Client: The target is a type II toxin-antitoxin system PemK/MazF family toxin from Runella: MKVNQRDVVFVHFHLPNGQFKPHPAVVISTNDLYEAEGIYYAVMLSTKQHNPDFMVTLVPNDFNYPTDTTSYAKCQLIIQLNDYDIIKRFGSIKAESLKLIIDKINEVVFGQG

The starting nanobody, numbered sequentially like the target, is: QVQLQESGGGLVQAGGSLRLSCTTSGLKYPIIVSSWFRQAPGEEREFVGAIIWENGHTDYADSVKGRFTISRDNAKNTFYLQMNSLKTEDTAVYYCAAWALAGEYSLEAELYWGQGTQVTVSS

In silico complex, binder last:
Amino acid sequence: MKVNQRDVVFVHFHLPNGQFKPHPAVVISTNDLYEAEGIYYAVMLSTKQHNPDFMVTLVPNDFNYPTDTTSYAKCQLIIQLNDYDIIKRFGSIKAESLKLIIDKINEVVFGQG
Amino acid sequence: QVQLQESGGGLVQAGGSLRLSCTTSGLKYPIIVSSWFRQAPGEEREFVGAIIWENGHTDYADSVKGRFTISRDNAKNTFYLQMNSLKTEDTAVYYCAAWALAGEYSLEAELYWGQGTQVTVSS
């Protein structure tokens, strides 16, 4: 399934025992990367706030589709995906919400180098 | 109450075919992924294959690729395992499993298991 930057998706998450578990994520990578390499990068979402220093809160107004769920982008959990890993698309987050996620990734994953 | 029930198991000669069905009941929200597992005596439960309900994409264990086919019927909340060219090593209890949404726009899914059906392949 082809998706775009800012899309909220369920993805294939392989467990060590050969099972997989559907897990929510938001696509953060550019559409140009997909066109060039056939891959996406996404951050995992959670309904629980365990490590707030690494998370961005997404309230219902951050989404371009109807939801009443508050969720948390786990900016420390970046995954690589292809078309076969994506099992469902819900809609997208707003551009300003993506900017907050990118800024948090720069802060907590990469720092100044 | 959500229930998954396998049917279609039994005894078959090597080289033969069987079709397993998994019927679901009690679901409030759609299945997003369904799968088949098997467990032979004295072994760990192993993944057989899965189907993504939105687009029909399938994934299979190497041991069954080309012989087994998973399909689903969206209208009946039912999915199938077609087993062809059966081998004695395919003898196992087969379990169906399904991930279903916890709500219409929920970011949570729940896993449900069937009770298992015996498949025995004789030489």

Consultant: All structures and effects here are a model's predictions rather than measurements, and real binding may differ.

Client: The first variant changes the binder's I to N at position 32, I to W at 52 and L to F at 101. I32 touches target F10 and P22, I52 touches I87, and L101 touches F10 and F90. This would impair predicted recognition. True?

Consultant: True, severely: the model cannot place the binder reliably. Three hydrophobic contact residues change together, so none can be singled out.

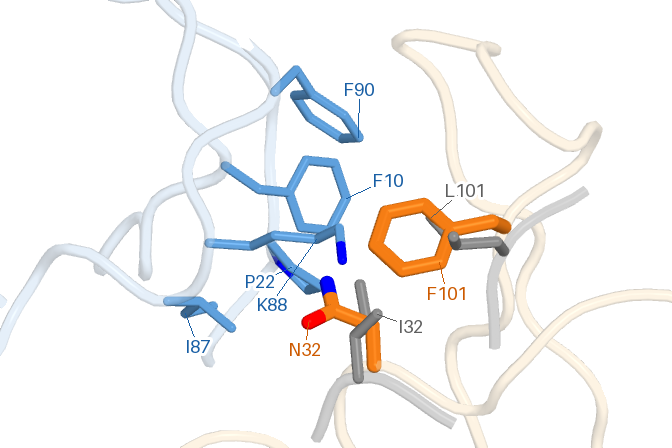
L to F at 101 and I to N at 32 near target F10, P22 and F90, with old side chains gray, new ones orange and target residues blue. Dashes in these pictures mark polar contacts in a single prediction; the text goes by what most predictions agree on, which may be fewer bonds.

Client: Binder L107, in CDR3, rests against target P24 and F90. Does L to E at position 107 undermine the baseline, still our starting design?

Consultant: No, predicted binding keeps pace, and the baseline stays. E107 leaves P24 but keeps F90 and hydrogen-bonds to target Y65 and T67. Polar contacts seem to offset lost packing.

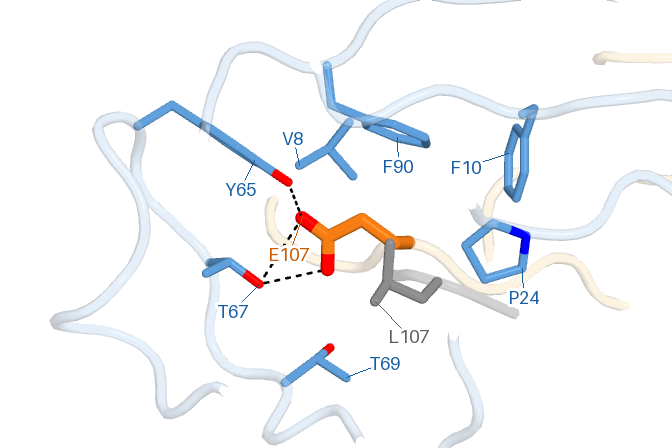
L to E at 107, with target P24, Y65, T67 and F90.

Client: Binder I52, in CDR2, leans on target I87. Does I to S at position 52 retain, exceed or fall short of the baseline's predicted binding?

Consultant: It exceeds it and becomes the baseline. S52 hydrogen-bonds to target H12, and binder N55 gains a bond to the backbone of target I86. The small hydroxyl may let the loop settle against polar partners.

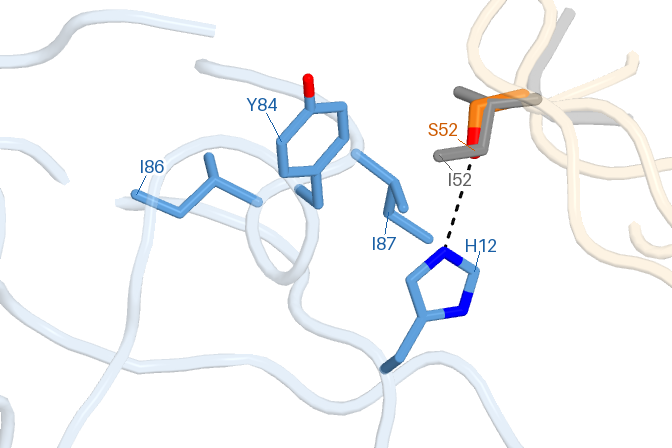
I to S at 52, with target H12, I86 and I87.

Client: S to M at position 52 replaces that partner of target H12. Recognition would suffer. True?

Consultant: Not true; predicted recognition stays steady, and serine is kept. Both new hydrogen bonds go, but M52 lies against target H12 and I87, so flexible packing apparently compensates.

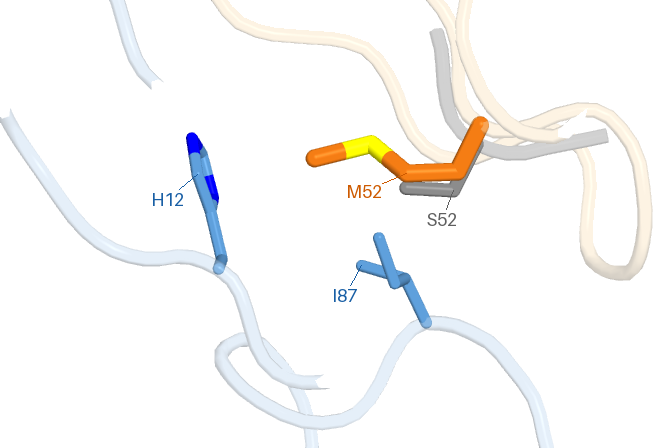
S to M at 52, with target H12 and I87.

Client: Binder I32, in CDR1, contacts target F10 and P22. Does I to W at position 32 undermine the baseline?

Consultant: Yes, predicted binding collapses, leaving no dependable binding arrangement. Tryptophan is hydrophobic too, so the site probably demands a compact shape as well.

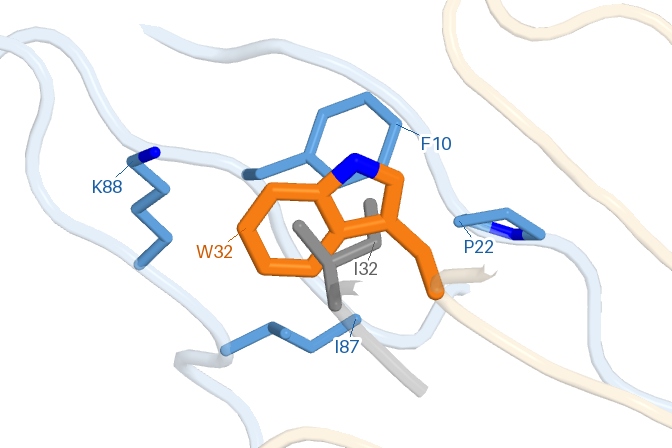
I to W at 32, with target F10, P22, I87 and K88.

Client: How does T in place of L at position 107, against target P24 and F90, compare with the baseline?

Consultant: Its predicted binding falls short. T107 still touches both, while binder V33 loses target I87. The shorter side chain probably fills the space less well, without reaching the polar partners glutamate finds.

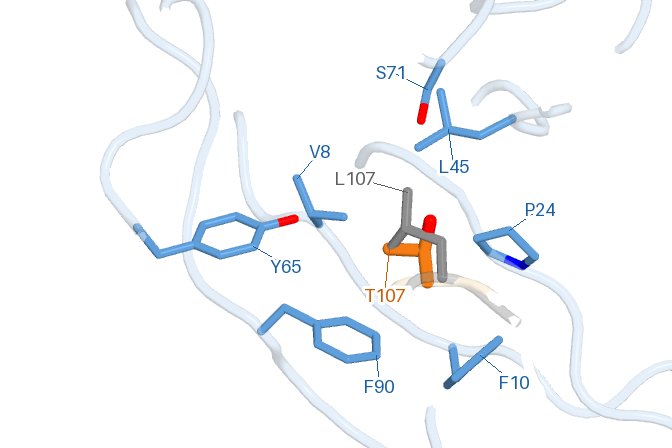
L to T at 107, with target P24, Y65 and F90.

Client: Take S to L at position 52, H to M at 57 and Y to F at 105. Binder S52 bonds to target H12, H57 touches Y84, and Y105 touches Y65 and P66. Together these would impair recognition. True?

Consultant: True, according to the prediction. L52 meets target F20 and I87, M57 keeps Y84, and F105 shifts to P66 and T67. The bonds to H12 and I86 disappear, as does binder I32's contact with target P22. Those losses may matter, but no single mutation can be blamed.

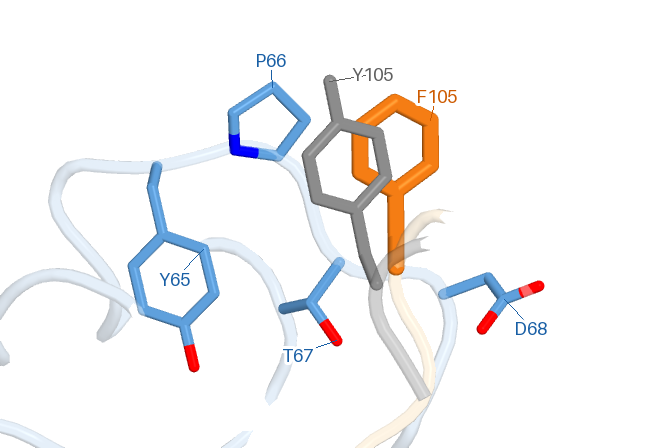
Y to F at 105, with target Y65, P66, T67 and D68.

Client: Now I to R at position 32, S to L at 52 and N to F at 55. The old residues contact target F10 and P22, H12, and the I86 backbone, respectively. Does this undermine the baseline?

Consultant: Yes, the predicted loss is large, and the binder's placement becomes uncertain. A charge enters a hydrophobic contact and two hydrogen-bonding side chains vanish, but their effects cannot be separated.

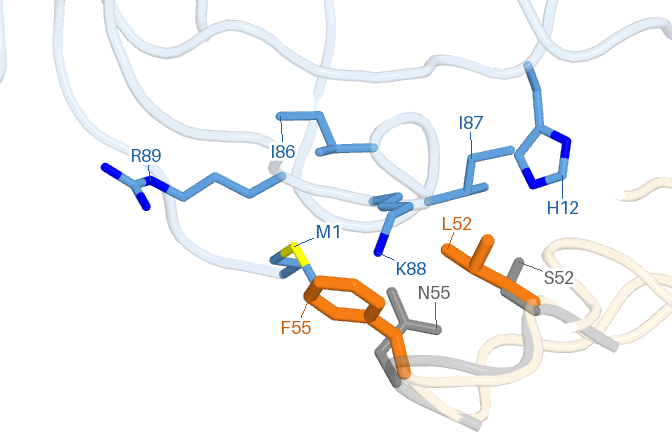
N to F at 55 and S to L at 52, overlaid on the earlier design's pose, with target H12, I86 and I87.

Client: Binder L101, in CDR3, sits against target F10 and F90. Does L to Y at position 101 retain, exceed or fall short of the baseline?

Consultant: It is predicted to fall short. Y101 keeps both and adds target K88, but binder E54 loses its salt bridge to K88, and S52 its bond to target H12. The larger ring may disturb CDR2's contacts.

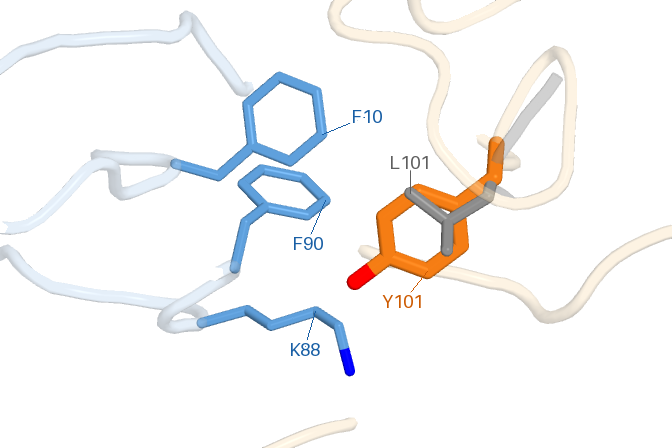
L to Y at 101, with target F10, K88 and F90.

Client: L to G at position 107 removes the side chain touching target P24 and F90. That would impair recognition. True?

Consultant: True, drastically, with no trustworthy complex predicted. Glycine probably leaves a gap and loosens CDR3.

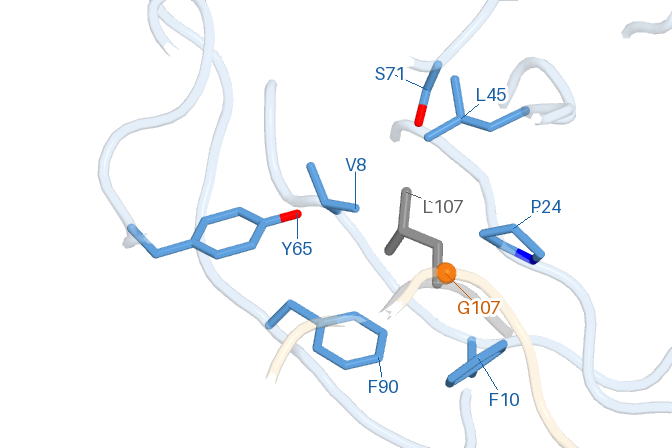
L to G at 107, with target P24, L45 and F90.

Client: Does L to R at position 107, at that same contact with target P24 and F90, undermine the baseline?

Consultant: No, it builds on the predicted binding and becomes the baseline. R107 keeps both, adds target F63, and hydrogen-bonds to Y65, T67, T69 and S71, including T69's backbone. Binder E54 and Y105 gain bonds to the target backbone, though S52 loses its bond to H12. Arginine's long stem seems to preserve the packing while its tip reaches a cluster of hydroxyls.

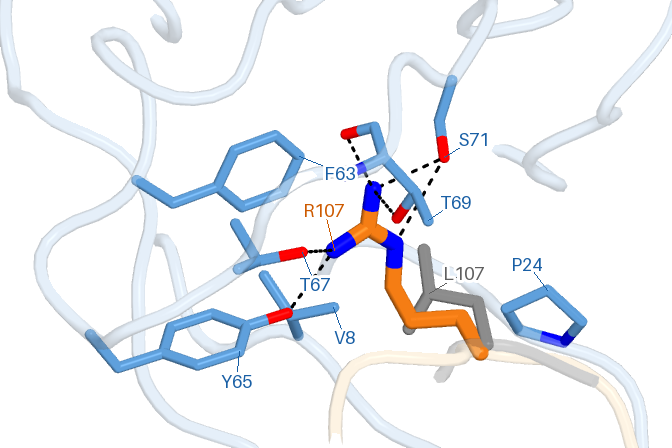
L to R at 107, with target P24, F63, Y65, T67, T69 and S71.

Client: With binder R107 holding that hydroxyl cluster, where does R to P at position 107 stand against the baseline?

Consultant: It falls short in the prediction. P107 only rests against target P24 and T69, and binder W99 loses a bond to the backbone of target F20. Proline cannot donate hydrogen bonds, which likely contributes.

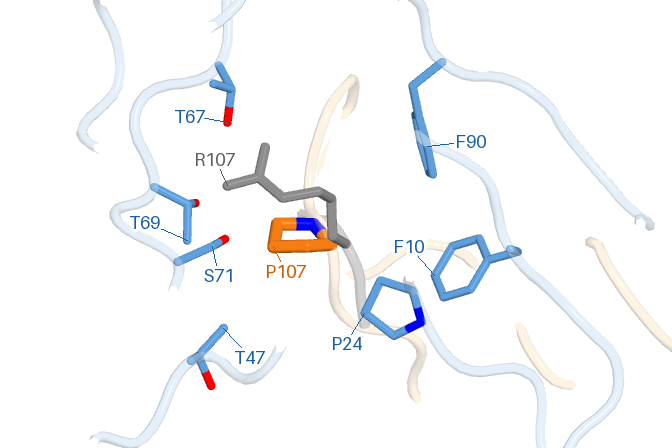
R to P at 107, with target P24, T67, T69 and S71.

Client: R to Q at position 107, facing the same target hydroxyls, would impair recognition. True?

Consultant: True, and the predicted drop is large. Q107 keeps only a bond to target Y65, losing the packing against P24, F63 and F90. Polarity alone seems insufficient, though the contacts don't fully explain why it fares worse than proline.

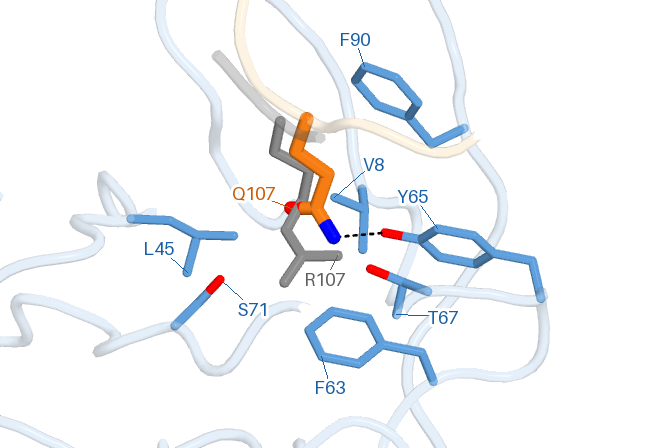
R to Q at 107, with target F63, Y65, T67 and F90.

Client: Binder Y105 now lies along target P66, T67 and D68, its backbone bonded to T67. Does Y to L at position 105 undermine the baseline?

Consultant: No, it is expected to keep pace, and tyrosine stays. L105 makes the same contacts, suggesting the aromatic ring is dispensable.

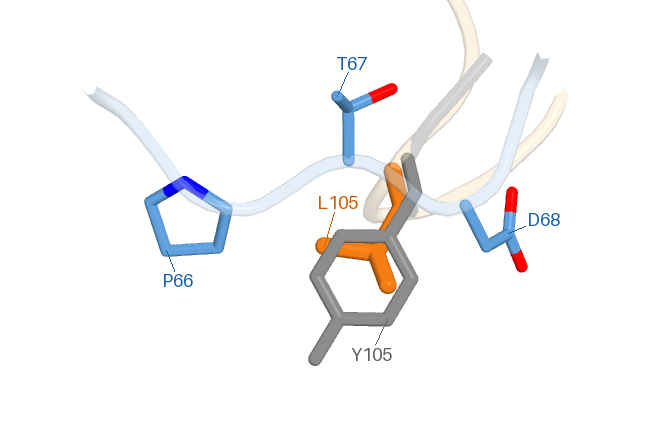
Y to L at 105, with target P66, T67 and D68.

Client: Consider S to M at position 52, T to M at 58 and D to P at 59, all in CDR2. Binder S52 now touches target I87; the other two have no stable target contact. Does this retain, exceed or fall short of the baseline?

Consultant: It exceeds the baseline's predicted binding, and all three mutations carry forward. M52 keeps I87 and, like P59, meets target F20, while M58 makes no lasting contact. Better burial of F20 is a plausible reason. Methionine at 52 alone is neutral on an earlier baseline, and no mutation here can take individual credit.

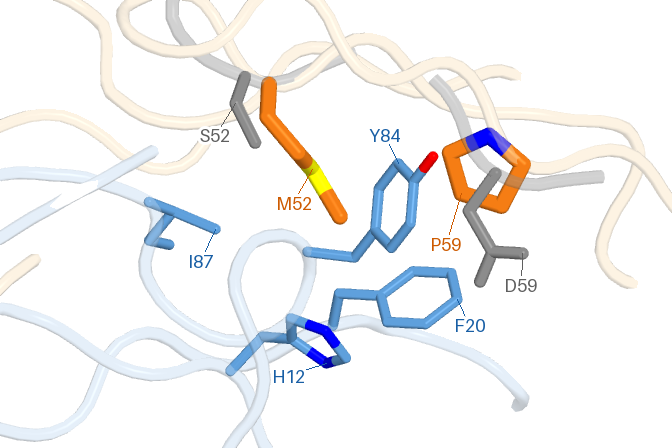
S to M at 52 and D to P at 59, with target F20 and I87.

Client: R to L at position 107 puts the original residue where arginine bonds to target Y65, T67, T69 and S71. This would impair recognition. True?

Consultant: True, predicted recognition weakens. L107 touches target P24 and F90 without those bonds, and binder Y105 loses its backbone bond to target T67. That supports the value of arginine's polar network.

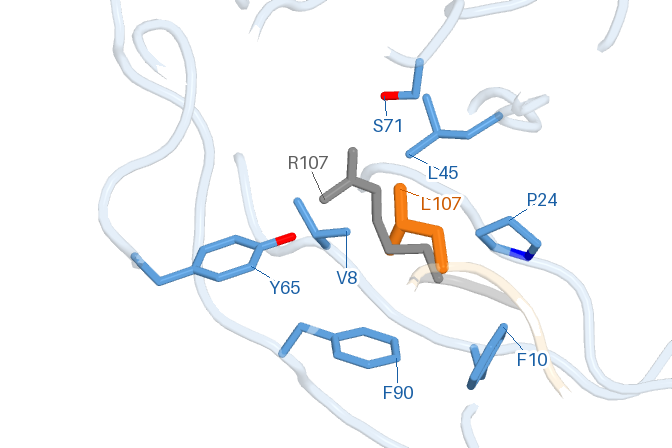
R to L at 107, with target P24, Y65, S71 and F90.

Client: Binder I32 now contacts target F10, P22, I87 and K88. Does I to K at position 32 undermine the baseline?

Consultant: Yes, heavily; the model finds no convincing way for it to bind. Lysine would put a long, charged side chain in a mostly hydrophobic site beside target K88, which likely suits it poorly.

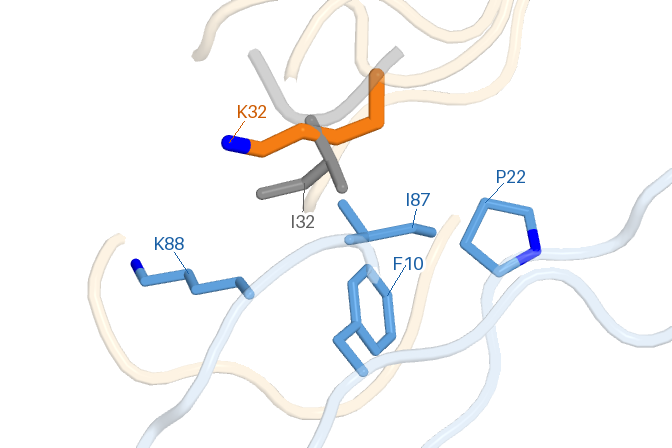
I to K at 32, with target F10, P22, I87 and K88.

Client: Which design is best overall?

Consultant: The one carrying M52, M58, P59 and R107. Its predicted binding is far better than the start's, and its interface is modelled with confidence: QVQLQESGGGLVQAGGSLRLSCTTSGLKYPIIVSSWFRQAPGEEREFVGAIMWENGHMPYADSVKGRFTISRDNAKNTFYLQMNSLKTEDTAVYYCAAWALAGEYSREAELYWGQGTQVTVSS

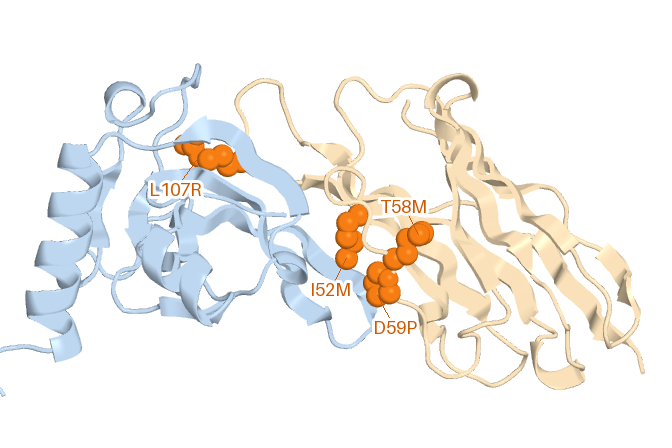
The final complex, with the target pale blue, the binder pale orange and side chains differing from the start as orange spheres.

Client: What does this target want from a binder?

Consultant: The predictions favor compact hydrophobic side chains over target F10: isoleucine at binder position 32 and leucine at 101. At 107 they favor arginine, which combines packing against target P24, F63 and F90 with bonds to Y65, T67, T69 and S71. In CDR2 they favor M52 and P59 around target F20, supported only as a set with M58. Position 105 accepts tyrosine or leucine.

The modelled interface also uses binder E54's salt bridge to target K88, N55's bond to the I86 backbone, W99 against K21 and P22, and E108's bond to T47, though none is varied alone. The predictions argue against bulky or positively charged residues at 32, tyrosine at 101, and anything at 107 that gives up arginine's combination of packing and hydrogen bonding, above all glycine or glutamine.